An antibody Fv against a HicB family protein

The starting design is an antibody Fv whose heavy and light chains both sit against a HicB family protein from Bacillota.

Target sequence: MMKLFYPAVFEKEEDGRYFVYFPDIEGCNTQGDTIDQAYEMAFDALGLVLSHYKDNNIEIPTPSEPKSIELSDNQVAVIVQFDMLEYQKKYESKAVKKTLTIPSWLNELAIEQNINFSQVLQDALMNKVNM

Starting design: VH: EVQLVQSGAEVKKPGESLKISCKGSGYPSALSAIGWVRQMPGKGLEWMGIILPGYSLIRYSPSFQGQVTISADKSITTAYLQWSSLKASDTAMYYCARSLGFSPFDYWGQGTLVTVSS VL: DIVMTQTPLSSPVTLGQPASISCRSSQSLLRSNGINYLSWLQQRPGQPPRLLIYDASKRFSGVPDRFSGSGAGTDFTLKISRVEAEDVGVYYCMQYYSSSSTFGGGTKVEIK

Modelled complex:
């Protein structure tokens, strides 16, 4: 399972609130009244944008090294983890139909043994993606 | 496709309460921000406020702070704009618009015309 | 609050000729990531606004290439290279730099 770690820049504004952006992910911005809330919002924003990238076959950006990010006095870099599978399990849990082909001899044997095709496929896919 | 559908036009009297709605579809709306914009007859656009992803953060323009209430029901992906006591000066077109965090408003609702007159 | 000032208030344009709209902010909209947090919206008569340009210069999906945005910091420009009849309407700049966004006063583009 792929886990990626992106630096986020937390910028403290004059009114004490935080603006957050991800240097590597264009358009991924959020905010919060406190640093704790800003982090929660950043985690959700990162998940949303990268899930969109995966769904549309857009290349996932390579995370920058935190040291390479130039920061102003009112900024701090915070590392935010992205785990695609955990995000999808939390917010996007929906069965989908897939049309597949298998050899007729295998299909007949599986039917004769009352094998649950969906369950077998799920177990195999989960093993393949290291769950 | 992303769609924002607003509740229908309202004709009200001064002093009455009102709650108008903006229902989103075509995206994981629990994580999208919804902003509200007022346009008085013949006038420009006024940013009223925004409710952010997860519906845990609300921002108001200083001009509208305390004048309206922005809220949401994420179980039905709907944002609301509410007045406790309408004034004739609240007569305007009200738009909702979507944002992915503090990004530009990329999709807009059709508008809800609110007319407040005696 | 960040004040957004648009000029001109009205821009009558001959069909097929260029139009240029200016927006000035009371403070820089440029953050350290190199992005200017400014968008341009179009509102045709009787219609809701629609996004044309974001991040000062990026064209939104489905927007014709005759629309372009430029500028940085406090000074921004929207250009229409060849005005068409359907371009009649009011154009607004909007900053999303701060947690409280603001619009410019609008510029009416009309055919003379």
């Amino acid at each position: 399972m792929m886990k990626l770690f992106y630096p986020a820049v937390f910028e403290k504004e004059e009114d004490g609130r935080y603006f957050v952006y991800f240097p590597d992910i264009e358009g991924c911005n959020t905010q919060g009244d406190t640093i704790d809330q800003a982090y929660e919002m950043a985690f959700d924003a990162l998940g949303l944008v990268l899930s969109h990238y995966k769904d549309n076959n857009i290349e996932i950006p390579t995370p920058s090294e935190p040291k390479s990010i130039e920061l102003s006095d009112n900024q701090v870099a915070v590392i935010v983890q992205f785990d695609m599978l955990e995000y999808q399990k939390k917010y996007e849990s929906k069965a989908v139909k897939k049309t597949l082909t298998i050899p007729s001899w295998l299909n007949e044997l599986a039917i004769e043994q009352n094998i649950n095709f969906s369950q077998v496929l799920q177990d195999a896919l989960m093993n393949k993606v290291n769950m | 496709e992303v769609q924002l559908v607003q509740s229908g036009a309202e004709v009200k009297k001064p002093g009455e309460s009102l709650k108008i709605s903006c229902k989103g579809s075509g995206y994981p709306s629990a994580l999208s921000a919804i902003g509200w914009v007022r346009q008085m007859p013949g006038k420009g656009l006024e940013w009223m406020g925004i409710i952010l992803p997860g519906y845990s953060l609300i921002r108001y323009s200083p001009s509208f702070q305390g004048q309206v209430t922005i809220s949401a029901d994420k179980s039905i992906t709907t944002a609301y704009l509410q007045w406790s006591s309408l004034k004739a000066s609240d007569t305007a077109m009200y738009y909702c618009a979507r944002s992915l965090g503090f990004s530009p408003f990329d999709y807009w609702g059709q508008g809800t015309l609110v007319t407040v007159s005696s | 609050d960040i004040v957004m000032t648009q000029t001109p208030l009205s821009s009558p344009v001959t069909l097929g000729q260029p139009a240029s709209i200016s927006c000035r902010s009371s403070q820089s909209l440029l953050r350290s990531n190199g992005i200017n947090y400014l968008s341009w919206l179009q509102q045709r008569p009787g219609q809701p606004p629609r996004l044309l340009i974001y991040d000062a210069s990026k064209r939104f999906s489905g927007v014709p290439d005759r629309f372009s945005g430029s500028g940085a910091g406090t000074d921004f420009t929207l250009k229409i290279s060849r005005v068409e009849a359907e371009d009649v309407g009011v154009y607004y700049c909007m900053q999303y730099y701060s947690s409280s966004s603001t619009f410019g006063g609008g510029t009416k583009v009309e055919i003379k």

Residues are numbered sequentially along each chain, not by an antibody scheme, and binder residues are labelled heavy or light. All structures and binding outcomes here are computed, with nothing measured in the lab.

Heavy Pro28, Leu31 and Leu100 gather around Leu48 on a target helix. The light chain lies across the target's strands, with light Arg31, Asn33 and Tyr37 covering a patch formed by target Phe19, Tyr21 and Asn29. Heavy Phe102 rests on target Gln31, and light Lys58 pairs with target Glu26. Each trial alters the best design so far, called the parent, and is compared with it.

Trial 1 puts valine in place of light Ser99, which hydrogen bonds to target Arg17. Were the binder to take on this change, the predicted result would be essentially no change in binding. Valine gives up the hydrogen bond and leans on target Gln31, so one modest contact may offset another. The parent keeps serine.

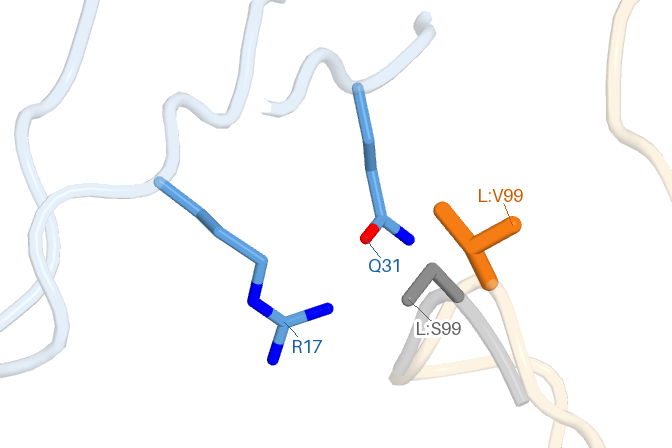
Valine (orange) in place of light Ser99 (gray), with target Arg17 and Gln31 in blue. These views use one predicted model apiece and draw its polar contacts as dashes; the text counts only contacts that most of the models share.

Trial 2 puts glycine in place of heavy Arg59, which forms a salt bridge with target Asp33, hydrogen bonds to target Gln31 and lies against the similarly charged target Arg17. Introduce glycine and what you get is a decline in predicted binding. The variant has no reliable pose to inspect. Glycine has no side chain, so the likely lesson is that arginine's polar contacts are worth more than relief from the nearby positive charge. Arginine stays.

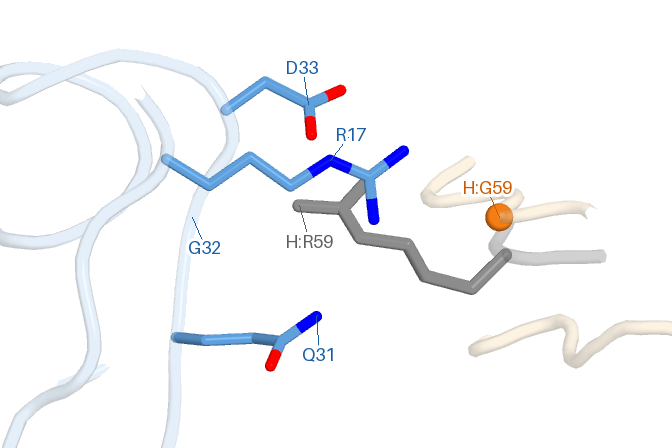
Glycine in place of heavy Arg59, with target Arg17, Gln31 and Asp33.

Trial 3 combines isoleucine in place of heavy Leu31 with phenylalanine in place of light Tyr37. The leucine touches target Asp44, Leu48 and Tyr87, while the tyrosine lies on target Phe19 and Asn29 and hydrogen bonds to the latter. Due to these changes, the modelled interaction is reinforced, and the variant becomes the parent.

Isoleucine keeps target Asp44 and Leu48, and phenylalanine keeps both its neighbours without the hydrogen bond. Light Asn33 now bonds to target Asn29 and touches target Phe19. Elsewhere some contacts lapse, including the salt bridge from light Arg31 to target Glu11. Removing the hydroxyl may let the light loop settle better, but neither change can be credited alone.

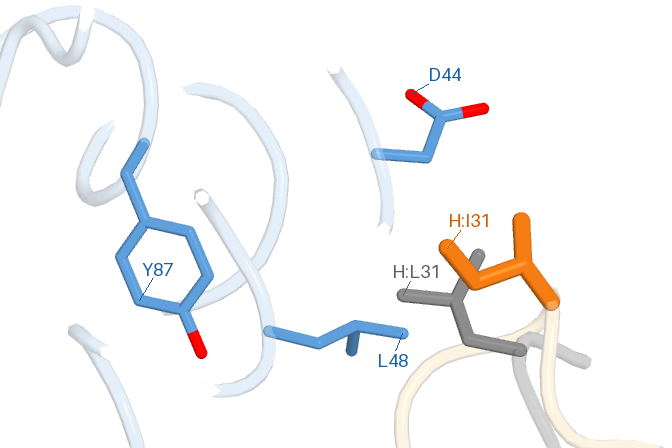
Isoleucine in place of heavy Leu31, with target Asp44, Leu48 and Tyr87.

Trial 4 puts phenylalanine in place of light Asn33, which touches target Phe19 and Tyr21 and hydrogen bonds to target Asn29. Seemingly, this variant's predicted affinity, compared with the parent's, is much lower. No dependable pose emerges. Although aromatic neighbours can welcome another ring, phenylalanine cannot make the amide's hydrogen bond and may be too large here. The change is dropped.

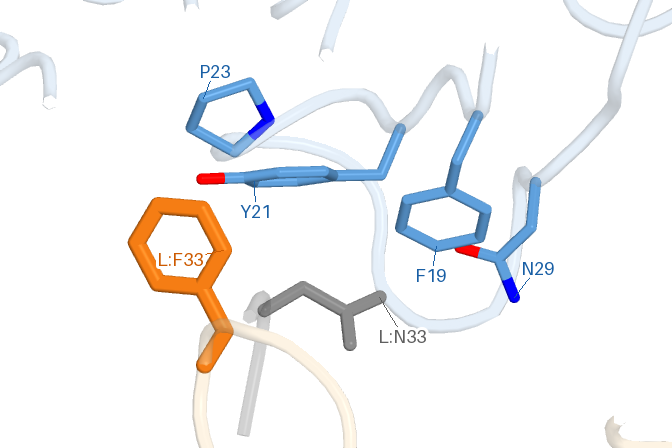
Phenylalanine in place of light Asn33, with target Phe19, Tyr21 and Asn29.

Trial 5 pairs histidine in place of light Arg31 with glycine in place of light Tyr97. The arginine forms a salt bridge with target Glu13 and rests on target Phe19, whereas the tyrosine only grazes target Gln31. Relative to the parent, the pair makes the predicted interaction far weaker, and neither is kept. The binder's placement becomes uncertain. Histidine, shorter and mostly neutral, probably loses the salt bridge, and glycine may loosen its loop. Either or both could be responsible.

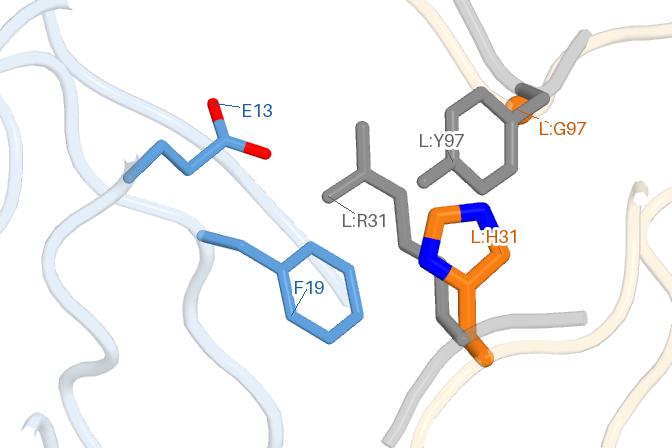
Histidine in place of light Arg31 and glycine in place of light Tyr97, with target Glu13 and Phe19.

Trial 6 puts methionine in place of heavy Ser29, which has no lasting contact with the target. Were the binder to take on methionine, binding would be expected to stay about the same. Heavy Pro28 picks up contact with target Leu48, but the methionine itself finds no partner, which probably explains the indifference. The parent stands.

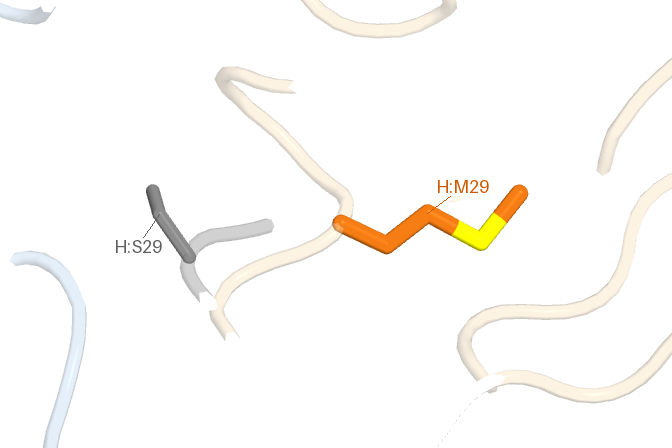
Methionine in place of heavy Ser29, with no target residue near enough to draw.

Trial 7 puts phenylalanine in place of heavy Ile31, which touches target Asp44 and Leu48, and tryptophan in place of light Phe37, which touches target Phe19 and Asn29. Introduce both and what you get is a steep decline in predicted binding. The complex cannot be placed with confidence. Both changes enlarge side chains already against the target, so crowding at one or both sites is plausible. Neither is carried forward.

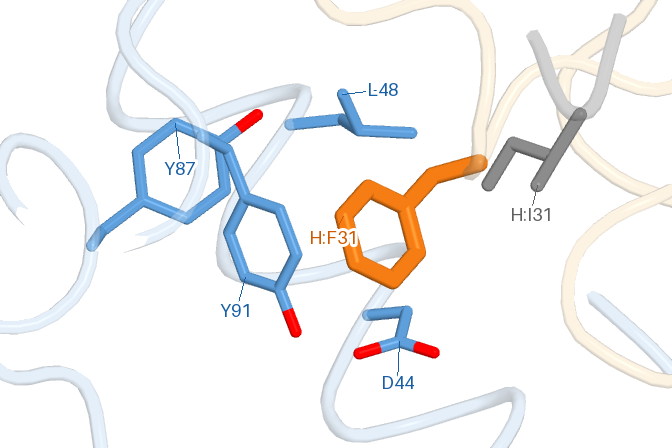
Phenylalanine in place of heavy Ile31, with target Asp44, Leu48, Tyr87 and Tyr91.

Trial 8 puts proline in place of heavy Ala30, which makes no consistent target contact. Due to proline, the computed interaction is reinforced, and this variant becomes the parent. The new ring sits against target Asp44. Proline also restricts the backbone, so it may hold the loop in a shape that suits the helix.

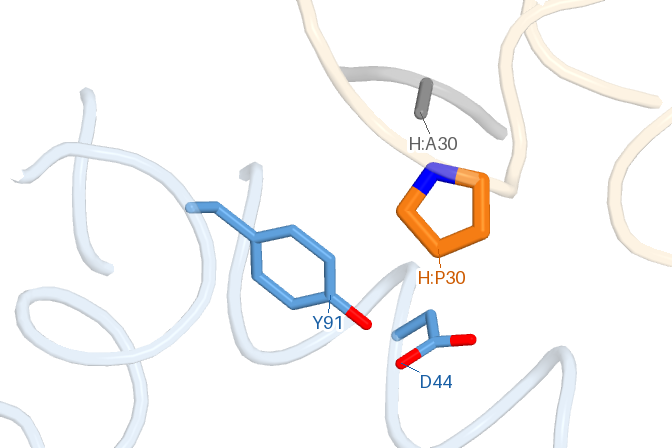
Proline in place of heavy Ala30, with target Asp44 and Tyr91.

Trial 9 puts phenylalanine in place of both heavy Leu100, which rests on target Leu48, and light Asn33, which meets target Phe19, Tyr21 and Asn29. This variant's predicted affinity is seemingly far below the parent's, and it is set aside. There is no trustworthy pose. The light change was very damaging alone in trial 4 and could account for this result, so we learn little about heavy position 100.

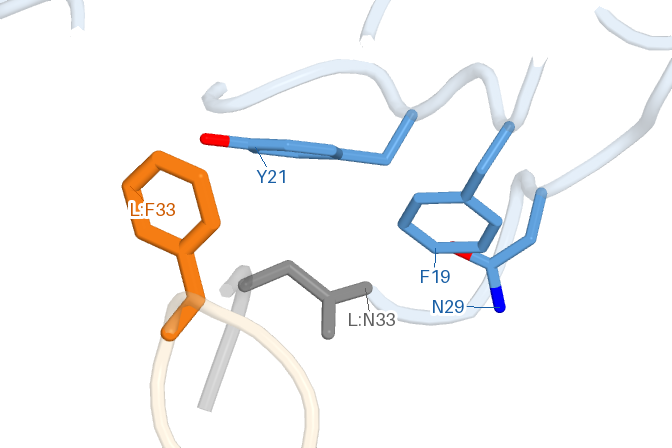
Phenylalanine in place of light Asn33, with target Phe19, Tyr21 and Asn29.

Trial 10 puts glutamate in place of light Ser99, the hydrogen bond partner of target Arg17. Relative to the parent, glutamate makes the modelled interaction weaker, so serine remains. Glutamate does form a salt bridge with target Arg17 and touches target Gln31, but it also approaches target Asp33. Repulsion between the acids, with the cost of shedding water, may outweigh the new bridge.

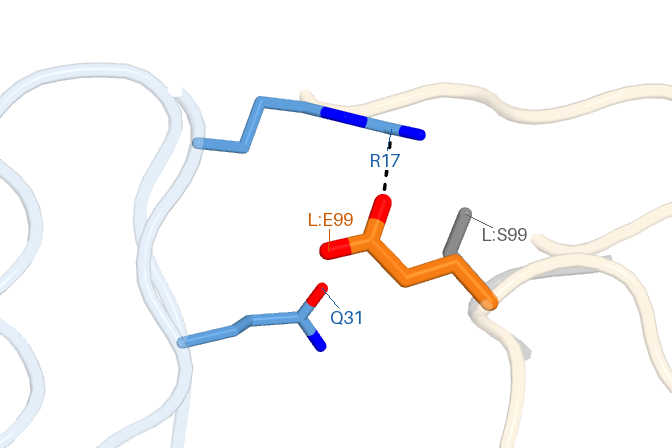
Glutamate in place of light Ser99, with target Arg17 and Gln31.

Trial 11 combines leucine in place of heavy Ser32, which has no stable target contact, with serine in place of heavy Leu52, which just brushes target Met41. Were the binder to take on both, the result would be a predicted loss of binding. The new leucine reaches target Asp44 and Ala45, and the serine skims target Gln31 and Met41. The contacts lost elsewhere in trial 3 return, while light Asn33 lets go of target Phe19 and its bond to target Asn29. This suggests that the whole Fv shifts toward its earlier seating. Both changes are dropped.

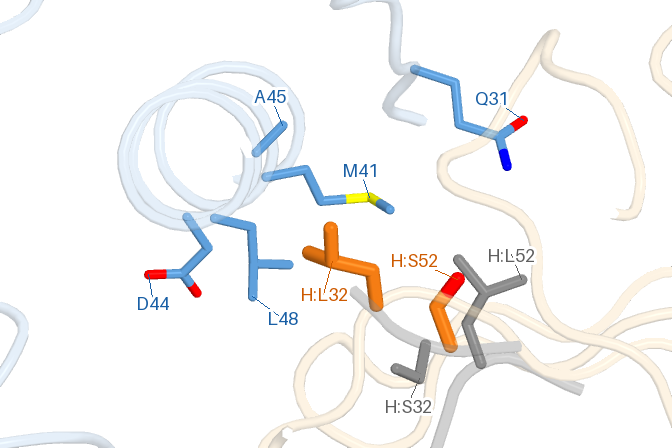
Leucine in place of heavy Ser32 and serine in place of heavy Leu52, with target Gln31, Met41, Asp44 and Ala45.

Trial 12 puts arginine in place of light Ser99, still hydrogen bonded to target Arg17. Introduce arginine and what you get is an improvement in predicted binding, and a new parent. Despite lying against positive target Arg17, it forms a salt bridge with target Asp33 and hydrogen bonds to target Gln31 and the backbone of target Tyr18. Taken with valine and glutamate, this suggests that packing alone adds little here, and that complementing target Asp33 and nearby acceptors matters more than pairing with target Arg17.

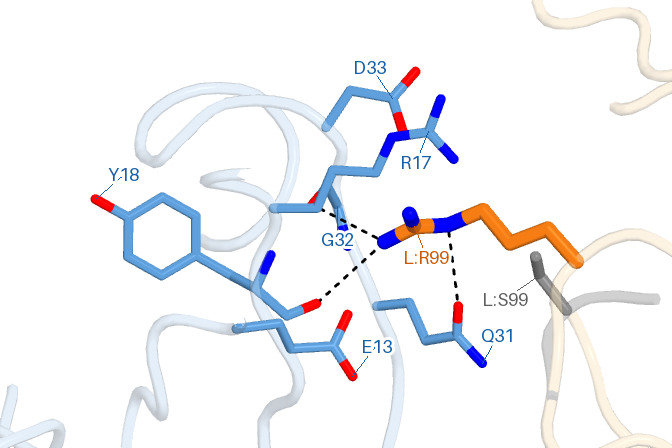
Arginine in place of light Ser99, with target Arg17, Tyr18, Gln31 and Asp33.

Trial 13 puts asparagine in place of heavy Ser32, which has no regular partner on the target. With this change, the predicted interaction is essentially undisturbed. Asparagine makes only glancing contact with target Leu48, probably too little to matter. The parent keeps serine.

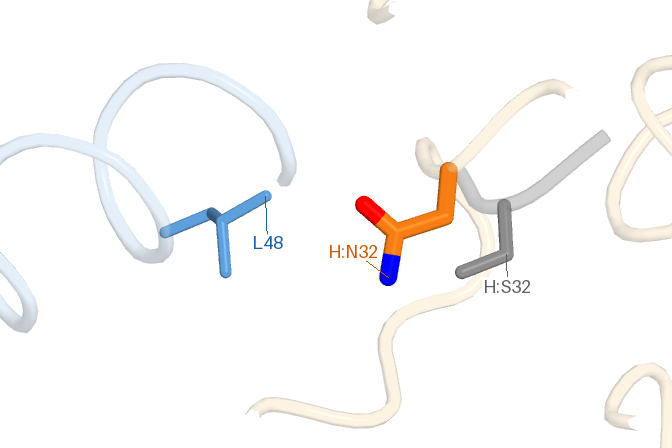
Asparagine in place of heavy Ser32, with target Leu48.

Trial 14 puts leucine in place of light Phe37, which lies against target Phe19 and Asn29. Seemingly, the leucine variant's computed affinity is far lower than the parent's, and phenylalanine stays. Leucine makes no sustained target contact. Light Lys58 gains packing against target Glu26, but light Arg99 loses its hydrogen bonds to target Tyr18 and Gln31. Since tyrosine and phenylalanine both engage this patch, it probably needs their reach and flat shape as well as a nonpolar surface.

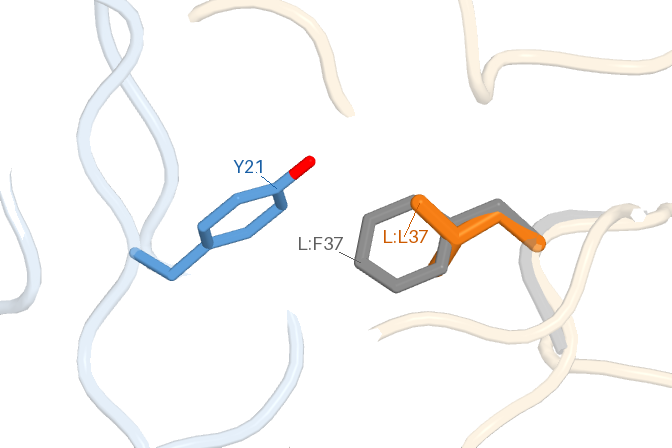
Leucine in place of light Phe37, with target Tyr21.

The best design is that of trial 12, predicted to bind far better than the start and with a confidently modelled interface. It carries heavy Pro30 and Ile31 and light Phe37 and Arg99.

Final design: VH: EVQLVQSGAEVKKPGESLKISCKGSGYPSPISAIGWVRQMPGKGLEWMGIILPGYSLIRYSPSFQGQVTISADKSITTAYLQWSSLKASDTAMYYCARSLGFSPFDYWGQGTLVTVSS VL: DIVMTQTPLSSPVTLGQPASISCRSSQSLLRSNGINFLSWLQQRPGQPPRLLIYDASKRFSGVPDRFSGSGAGTDFTLKISRVEAEDVGVYYCMQYYSRSSTFGGGTKVEIK

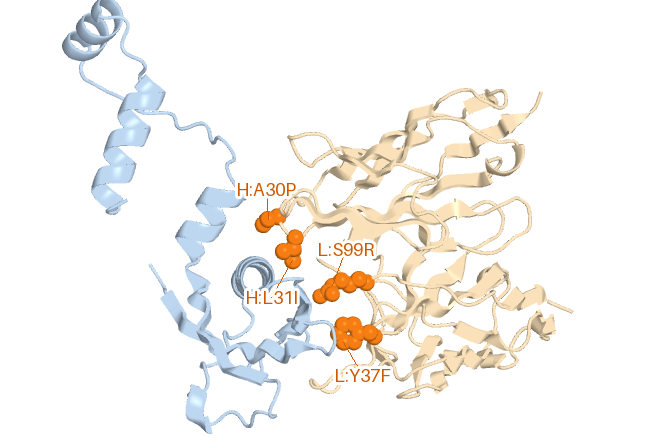
The final complex, with the target pale blue, the binder pale orange and the side chains that differ from the start as orange spheres.

Along the target helix bearing Asp44 and Leu48, the predictions favor compact nonpolar side chains: proline at heavy 30, isoleucine at heavy 31 (whose gain came only together with light Phe37) and the original leucine at heavy 100. Heavy Tyr55 and Phe102 cover target Met41, though neither was varied. On the target's strands, they favor a phenyl ring at light 37, a small amide at light 33 and, less certainly, arginine at light 31 facing target Glu13. Around target Asp33, they favor long, positive hydrogen bond donors, with arginine at both heavy 59 and light 99.

The predictions argue against a bulky ring at light 33, leucine at light 37, an acid at light 99, removing the side chain of heavy 59, and enlarging heavy 31 and light 37 together. The changes tried at heavy 29 and 32 bring no predicted gain, and a new contact appears worthwhile only when the light chain keeps its hold on target Phe19 and Asn29.